# Side-chain edits in a minibinder against a *Dictyobacter* 4'-phosphopantetheinyl transferase

The starting design was a 64-residue minibinder that laid three strands and nearby loops against the 4'-phosphopantetheinyl transferase of *Dictyobacter*. Every structure and outcome described here reflects a computed prediction of the interface, not an experiment.

Target sequence: MAIWQEAPENFTLTRQEIHVWGTYFDAWLSDISRLTSVLSDDERERASRFHFEKDRQRSIIARGLLRILLGKYCSCPPRDIIFTYNDYGKPALSESERYPLVYFNLAHSYNMVAYAFTLMNPVGIDVEYMRTNIEYEQLAQHYFSPDENEQLNSLSGEQKAQAFFAGWTRKEAYIKARGKGLSIPLTSFDVTLRPDLPAQLLACREIPSVAQNWSLTALPVEPPYAGALALEGTADKIRYWQVPASLVS

Starting design: MIIKLKILFITREWGRKLIAARDDNGKIYNVLVDDDVPIDSDDIEVDRDDDDDDDDLYVVDVNV

A model of the two together, with the target as the first chain:
């Protein structure tokens, strides 16, 4: 099992690496003021719209840490990072001679936050807290293909729940990497669902030849979390790091 | 027309919540709401145009 490690003080991306950072919201509650200070004016205004204080704080933490990490990769102040958004809402770095082209994505569920960074291709990451009161069969009939449902129905008990969230996160990571989200029908492609098998894009009915060109990876997270990473190309150098408390110093 | 849906699953996608929710007939809808909309109930109500009879995806303001 891969263990999330402390990052080196001077980390850099190479063309063949993917860096995955993980943390928990609760670790940053005392840092809200510092994290707010790195946000843009429109991001602060959007944070102020949250009804519950907990959601506001989580919004600030997720975006603030993203800006600090990107600032390190781009060698610029976090506040100077400029985002663009595609037609589906996916954020990207604004193209600039000041920044290297860093592809990134983030996800959070319950208390977990995860980020992916790479120079290779657009990337997708997803994490989910595995709630116990989920109607897995009904959801799977709606969101998973017949072949994927066959995989799920061969399992029982906790394995079926784990397979549902493995499938969900793997499919979400793929459509997030594609940059189109749920405009891609989830039934139009197949992933491995079984927890004991490597994550893999098995079929893509939209573009049948594309499956061999995609890498899916199960994140080394423990229950009650599931997670996945996706990008086109080869994902053979993945680094898993914990976000250090010193990042906001 | 306002329809009441039972929430089955909530996830996030780029600044929005995706809510998988079911009507009384078992039909599942994909309801997208902004992240700042509070969801503190097992049910949501969505305002559906009477002309919309074939769309599984709604981007709506919800009452909870």
């Amino acid at each position: 099992m891969a263990i999330w490690q402390e990052a080196p003080e001077n980390f850099t991306l190479t063309r063949q690496e993917i860096h995955v950072w993980g943390t928990y919201f609760d670790a940053w509650l005392s840092d809200i003021s510092r994290l707010t200070s790195v946000l843009s004016d429109d991001e602060r205004e959007r944070a102020s719209r949250f009804h519950f204080e907990k959601d506001r704080q989580r919004s600030i933490i997720a975006r603030g840490l993203l800006r600090i990490l990107l600032g390190k990769y781009c060698s610029c102040p976090p506040r100077d990072i400029i985002f663009t958004y595609n037609d589906y809402g996916k954020p990207a770095l604004s193209e600039s001679e000041r920044y290297p082209l860093v592809y990134f994505n983030l996800a959070h569920s319950y208390n977990m936050v995860a980020y992916a960074f790479t120079l290779m291709n657009p990337v997708g990451i997803d994490v989910e807290y595995m709630r116990t009161n989920i109607e897995y069969e009904q959801l799977a009939q709606h969101y998973f293909s017949p072949d994927e449902n066959e995989q799920l129905n061969s399992l029982s008990g906790e394995q079926k729940a784990q397979a549902f969230f493995a499938g969900w996160t793997r499919k979400e990571a793929y459509i997030k990497a594609r940059g189109k989200g749920l405009s891609i029908p989830l039934t139009s492609f197949d992933v491995t669902l079984r927890p004991d098998l490597p994550a893999q894009l098995l079929a893509c009915r939209e573009i049948p030849s594309v499956a061999q060109n995609w890498s899916l990876t199960a994140l080394p997270v423990e229950p009650p979390y599931a997670g996945a990473l996706a990008l086109e190309g080869t994902a053979d150098k993945i680094r898993y790091w914990q976000v250090p408390a010193s990042l906001v110093s | 027309m306002i329809i009441k849906l039972k929430i089955l699953f909530i996830t996030r996608e780029w600044g929005r919540k995706l809510i998988a929710a079911r009507d009384d007939n078992g039909k599942i809808y994909n309801v997208l709401v902004d992240d700042d909309v509070p969801i503190d109930s097992d049910d949501i109500e969505v305002d559906r145009d009477d002309d919309d009879d074939d769309d599984d995806l709604y981007v709506v303001d919800v009452n909870v």

On the binder's first strand, Phe9 rested against the target's Leu139, Phe165 and Trp168, and in the following loop Trp14 reached target residues around Lys90 and Lys176. The second and third strands met the target helix bearing Gln138, His142 and Tyr143, while a later loop lay along the target from Arg49 to Phe52.

## F9G/I10M/D36S

The first design replaced the binder's Phe9 in its hydrophobic site, Ile10, which grazed target Glu128, and Asp36, which lay against target Arg49 and Phe50. It scored far below the parent sequence and could not be placed reliably. Loss of the aromatic ring was a plausible cause, though no edit was isolated.

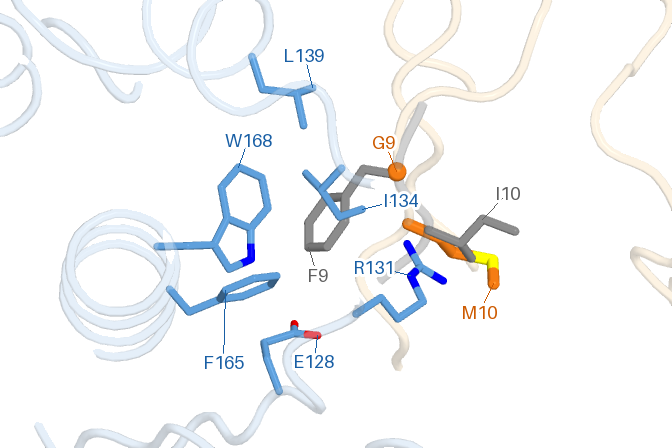
F9G and I10M are overlaid on the earlier pose near target Glu128, Leu139, Phe165 and Trp168, with old side chains gray, new ones orange and target residues blue. Each close-up shows one of several predicted models, with close polar atoms joined by dashes; the description keeps to bonds found in a majority of the models.

## R22S

Arg22, on the binder's second strand, leaned on target Gln138 and hydrogen-bonded to it. Serine here was expected to reduce affinity. It only brushed Gln138, probably being too short to keep the bond, and the backbone hydrogen bond from binder Gly15 to target Arg46 also disappeared.

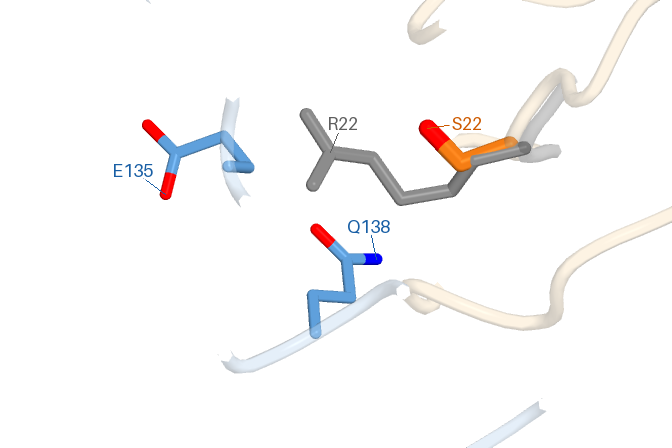
R22S is shown beside target Glu135 and Gln138.

## T11S

The binder's Thr11, on the first strand, hydrogen-bonded to target Glu128 and touched Trp168. The serine design scored level with the parent sequence and was not retained. Serine kept both contacts and added a hydrogen bond to Trp168, suggesting that threonine's methyl group was dispensable.

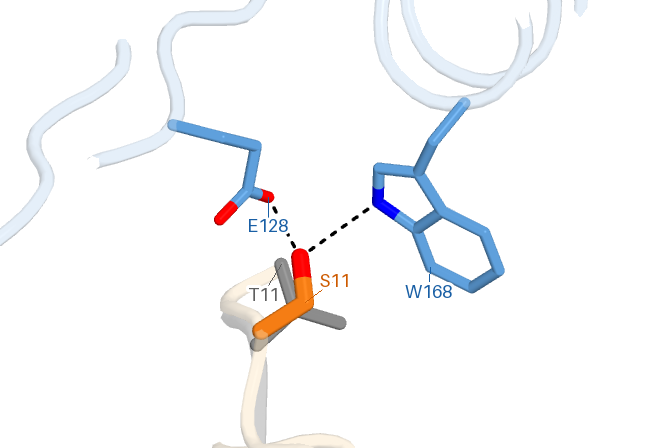
T11S is shown with target Glu128 and Trp168.

## L18M

On the second strand, binder Leu18 sat against target Trp168 and Leu182. Methionine left predicted affinity essentially unchanged, so leucine stayed. The new side chain met the same partners, apparently serving as an equivalent hydrophobic filler.

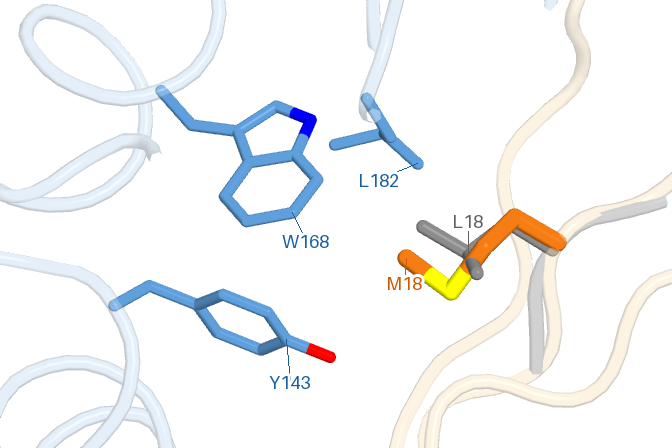
L18M appears among target Tyr143, Trp168 and Leu182.

## F9N/I28L/D34Y

These edits changed the binder's Phe9, at the hydrophobic patch, and two third-strand residues: Ile28, against target Gln138 and His142, and Asp34, which lacked a consistent partner. The design was expected to reduce affinity sharply, and no dependable binding mode emerged. A polar amide probably suited the patch poorly, although the other edits may have contributed.

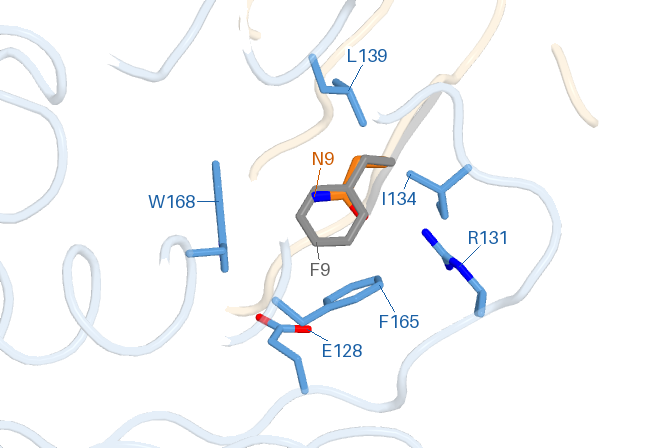
F9N is overlaid on the earlier pose near target Leu139, Phe165 and Trp168.

## G26A/D36G/P38V

In the binder, third-strand Gly26 skimmed target Gln138, while loop residues Asp36 and Pro38 covered target Arg49 through Phe52. With all three replaced, the design scored far below the parent sequence, and its placement was uncertain. Adding glycine while removing proline may have loosened the loop, but the alanine could also have strained its strand.

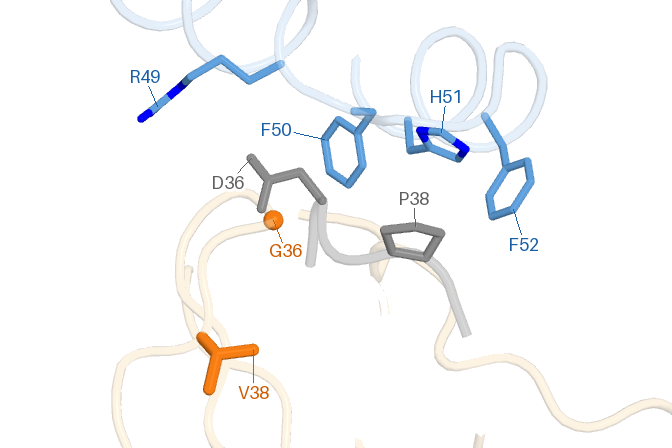
D36G and P38V are shown with target Arg49, Phe50, His51 and Phe52.

## L18F/R22P/D34L

This design altered the binder's Leu18, beside target Trp168 and Leu182, its Arg22, bonded to target Gln138, and its unpartnered Asp34. Predicted affinity fell steeply, leaving no trustworthy pose. Proline lacks the backbone NH used in strand pairing and may have disrupted the sheet, though crowding by phenylalanine was also possible.

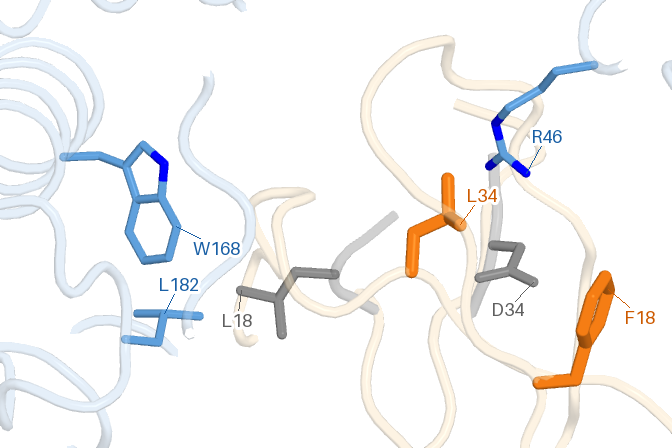
L18F and D34L are overlaid on the earlier pose with target Arg46, Trp168 and Leu182.

## I10E

Binder Ile10 made only glancing contact with target Glu128. Glutamate scored about the same and was not carried forward. It lightly touched target Glu128 and Arg131, consistent with a peripheral position. Salt bridges appeared from binder Asp35 and Asp36 to target Arg46 and Arg49, respectively, without evident benefit.

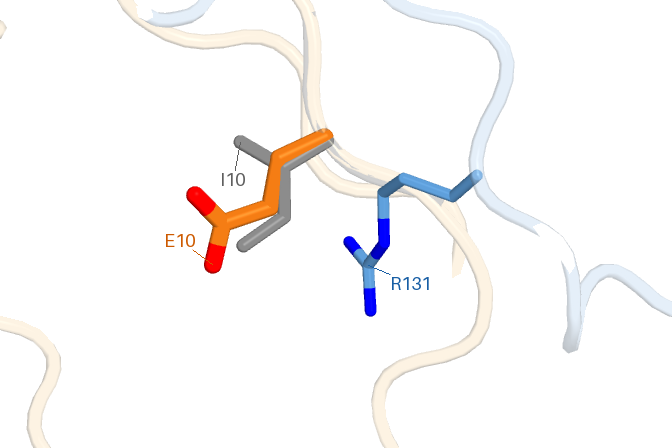
I10E is shown near target Arg131.

## F9V/G15E/I28L

The edits fell on the binder's Phe9 at the hydrophobic patch, Gly15, whose backbone bonded to target Arg46, and Ile28, beside target Gln138 and His142. Together they were expected to reduce affinity greatly, and the complex was poorly defined. Valine may have underfilled the patch, or the loop may have needed glycine's flexibility.

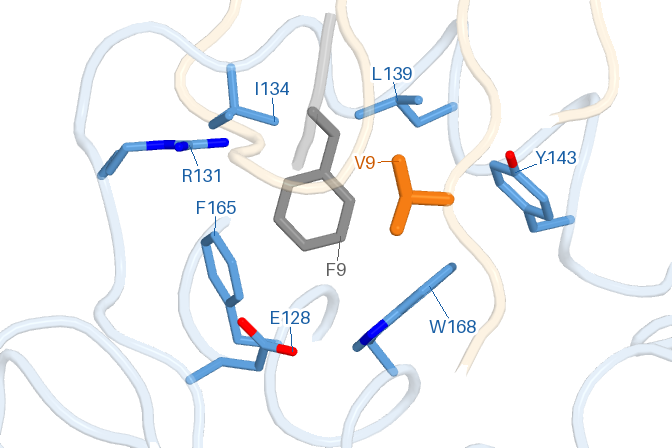
F9V is overlaid on the earlier pose near target Leu139, Tyr143, Phe165 and Trp168.

## E13L

Ending the first strand, binder Glu13 touched target Gly181 and bonded to the backbone of Leu182, but lay near the target's likewise negative Glu172. Leucine was expected to enhance affinity, and this design became the parent sequence. Leu13 settled against target Lys176 and Gly181, and binder Asp36 gained a salt bridge to target Arg49. Relief of charge repulsion probably outweighed losing both the Leu182 bond and one from binder Arg16 to target Tyr88.

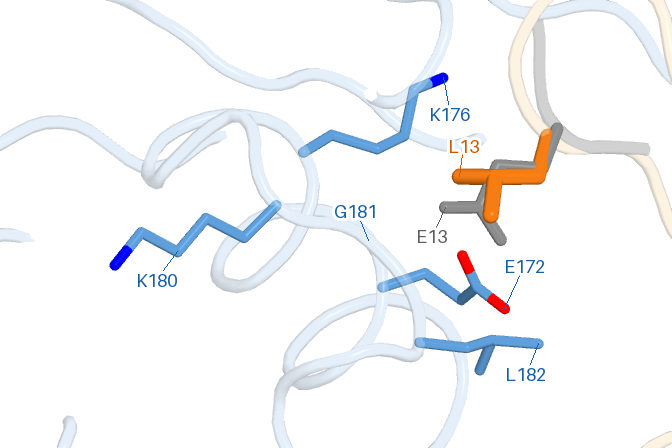
E13L appears among target Glu172, Lys176, Gly181 and Leu182.

## I10L/R12E/D40P

The binder's Ile10 now had no stable partner, its first-strand Arg12 rested on target His108, and its loop residue Asp40 grazed target Phe52. The triple edit scored below the parent sequence. Glu12 still met His108, while Leu10 and Pro40 made no lasting contact. The contacts explained little, although a new negative charge near target Glu128 may have been unfavorable.

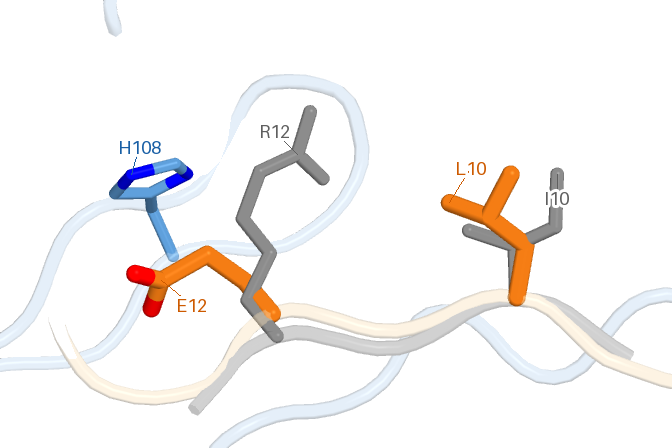
R12E and I10L are shown with target His108.

## D36Y

Binder Asp36 lay against target Arg49 and Phe50, forming a salt bridge with the arginine. Tyrosine scored above the parent sequence and was carried forward. It contacted target Arg46, Arg49 and Phe50 and hydrogen-bonded to Arg49, while binder Asp34 and Asp35 gained salt bridges to Arg46. The ring probably covered this surface more fully, leaving neighboring aspartates to complement its charge.

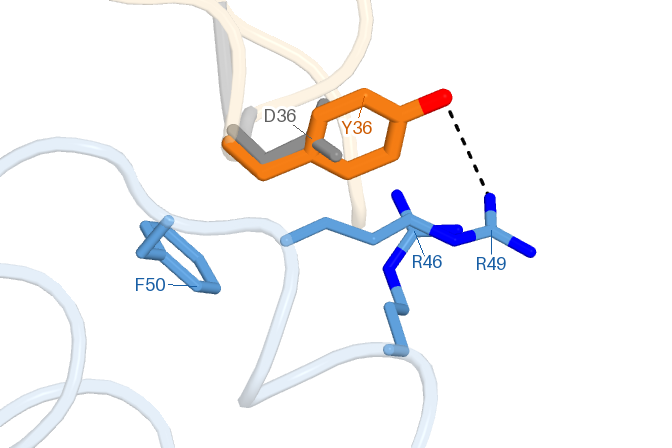
D36Y is shown against target Arg46, Arg49 and Phe50.

## I10A/A20K/Y36D

This design shortened the binder's unengaged Ile10, replaced second-strand Ala20, which touched target Tyr143, and reverted Tyr36 at the arginine-rich surface. It scored far below the parent sequence, without a credible pose. Because earlier designs had docked with Asp36, forcing a long, charged lysine against Tyr143 was the likelier problem, though it was never tested alone.

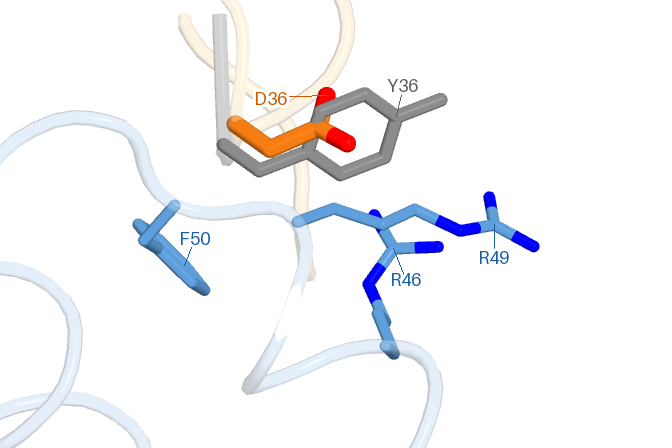
Y36D is overlaid on the earlier pose beside target Arg46, Arg49 and Phe50.

## W14S

The binder's Trp14 spread across target Tyr88 through Pro91, plus Lys176, Gly179 and Gly181. Serine was expected to leave affinity about the same and was not adopted. It retained only Gly89, and binder Leu13 and Gly15 lost their respective contacts with target Gly181 and Arg46. The contacts did not explain this tolerance; the large ring apparently contributed less than its footprint implied.

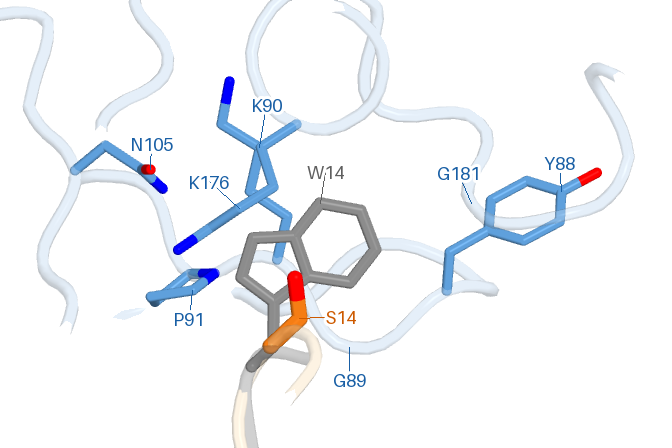
W14S appears with target Tyr88, Gly89, Lys90, Pro91 and Lys176.

## T11S/W14Y/N30S

Three binder residues changed: Thr11, beside target Glu128 and Trp168; Trp14, spanning the surface around target Lys90 and Lys176; and third-strand Asn30, which bonded to target Tyr143 and touched Leu182. The combination was expected to enhance affinity and became the parent sequence.

Ser11 hydrogen-bonded to both Glu128 and Trp168, and Ser30 kept the Tyr143 bond. Tyr14 lay against target Gly89, Lys90 and Lys176, bonding to the Lys176 backbone. Binder Arg12 also gained hydrogen bonds to target Ser109 and the His108 backbone. This richer polar network probably helped, but no single edit could be credited, and T11S alone had been neutral earlier.

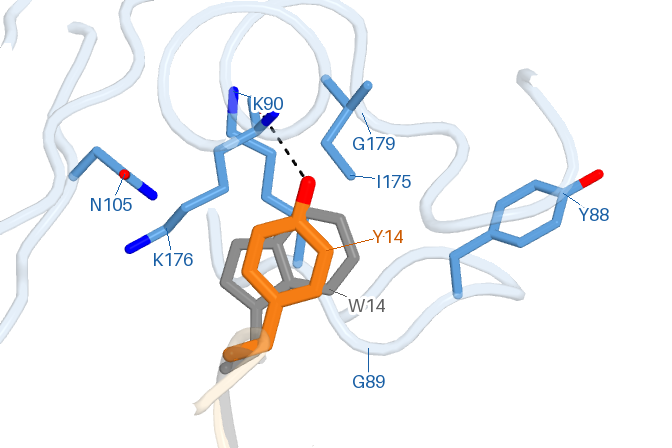
W14Y is shown among target Gly89, Lys90 and Lys176.

## S11Y/L18M/I28N

The edits replaced binder Ser11, bonded to target Glu128 and Trp168; binder Leu18, against target Trp168 and Leu182; and binder Ile28, against target Gln138, His142 and Tyr143. The design scored far below the parent sequence and found no convincing placement. Since L18M alone had been tolerated, tyrosine's bulk or the loss of isoleucine's nonpolar surface seemed more likely responsible.

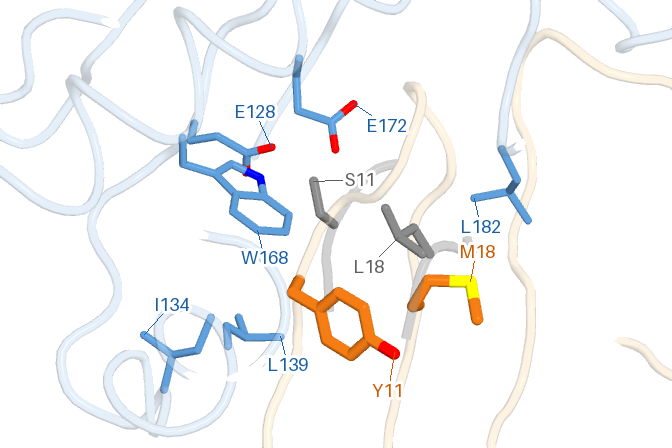
S11Y and L18M are overlaid on the earlier pose near target Glu128, Trp168 and Leu182.

## T11S/E13L/W14Y/N30S/D36Y

The best design carried these five edits, scored far above the starting design and had a confidently predicted interface.

Final design: MIIKLKILFISRLYGRKLIAARDDNGKIYSVLVDDYVPIDSDDIEVDRDDDDDDDDLYVVDVNV

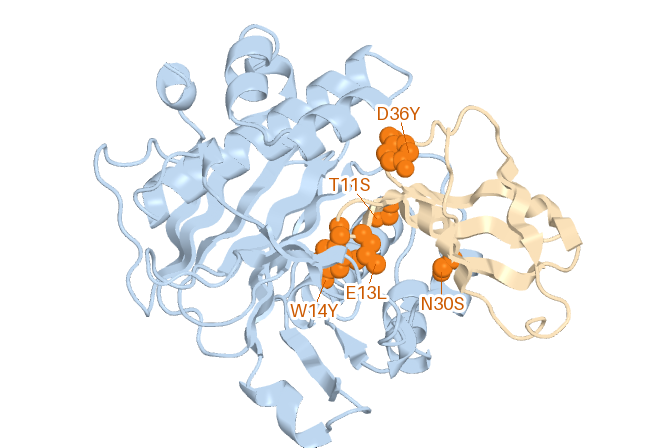
The final complex is shown with the target pale blue, the binder pale orange and side chains differing from the start as orange spheres.

The predictions favored a binder that covered the target's hydrophobic surface around Trp168 with Phe9 and with leucine or methionine at position 18, beside a small hydroxyl residue at 11 for target Glu128. They preferred leucine to glutamate at binder position 13, near target Glu172, and tyrosine at 36, alongside aspartates, against target Arg46, Arg49 and Phe50. Along the target's Gln138 to Tyr143 helix, the best binder presented a long Arg22, a small Ala20, a nonpolar Ile28 and a hydrogen-bonding Ser30. Its Arg12 formed a salt bridge with target Glu128, whereas binder positions 10 and 14 tolerated quite different side chains.

The predictions disfavored shortening binder Arg22 to serine. On the weaker evidence of combined edits, they also argued against removing the binder's Phe9 ring, placing bulk at 11 or 20, making 12 acidic, putting proline in the second strand, or loosening the loop around Pro38.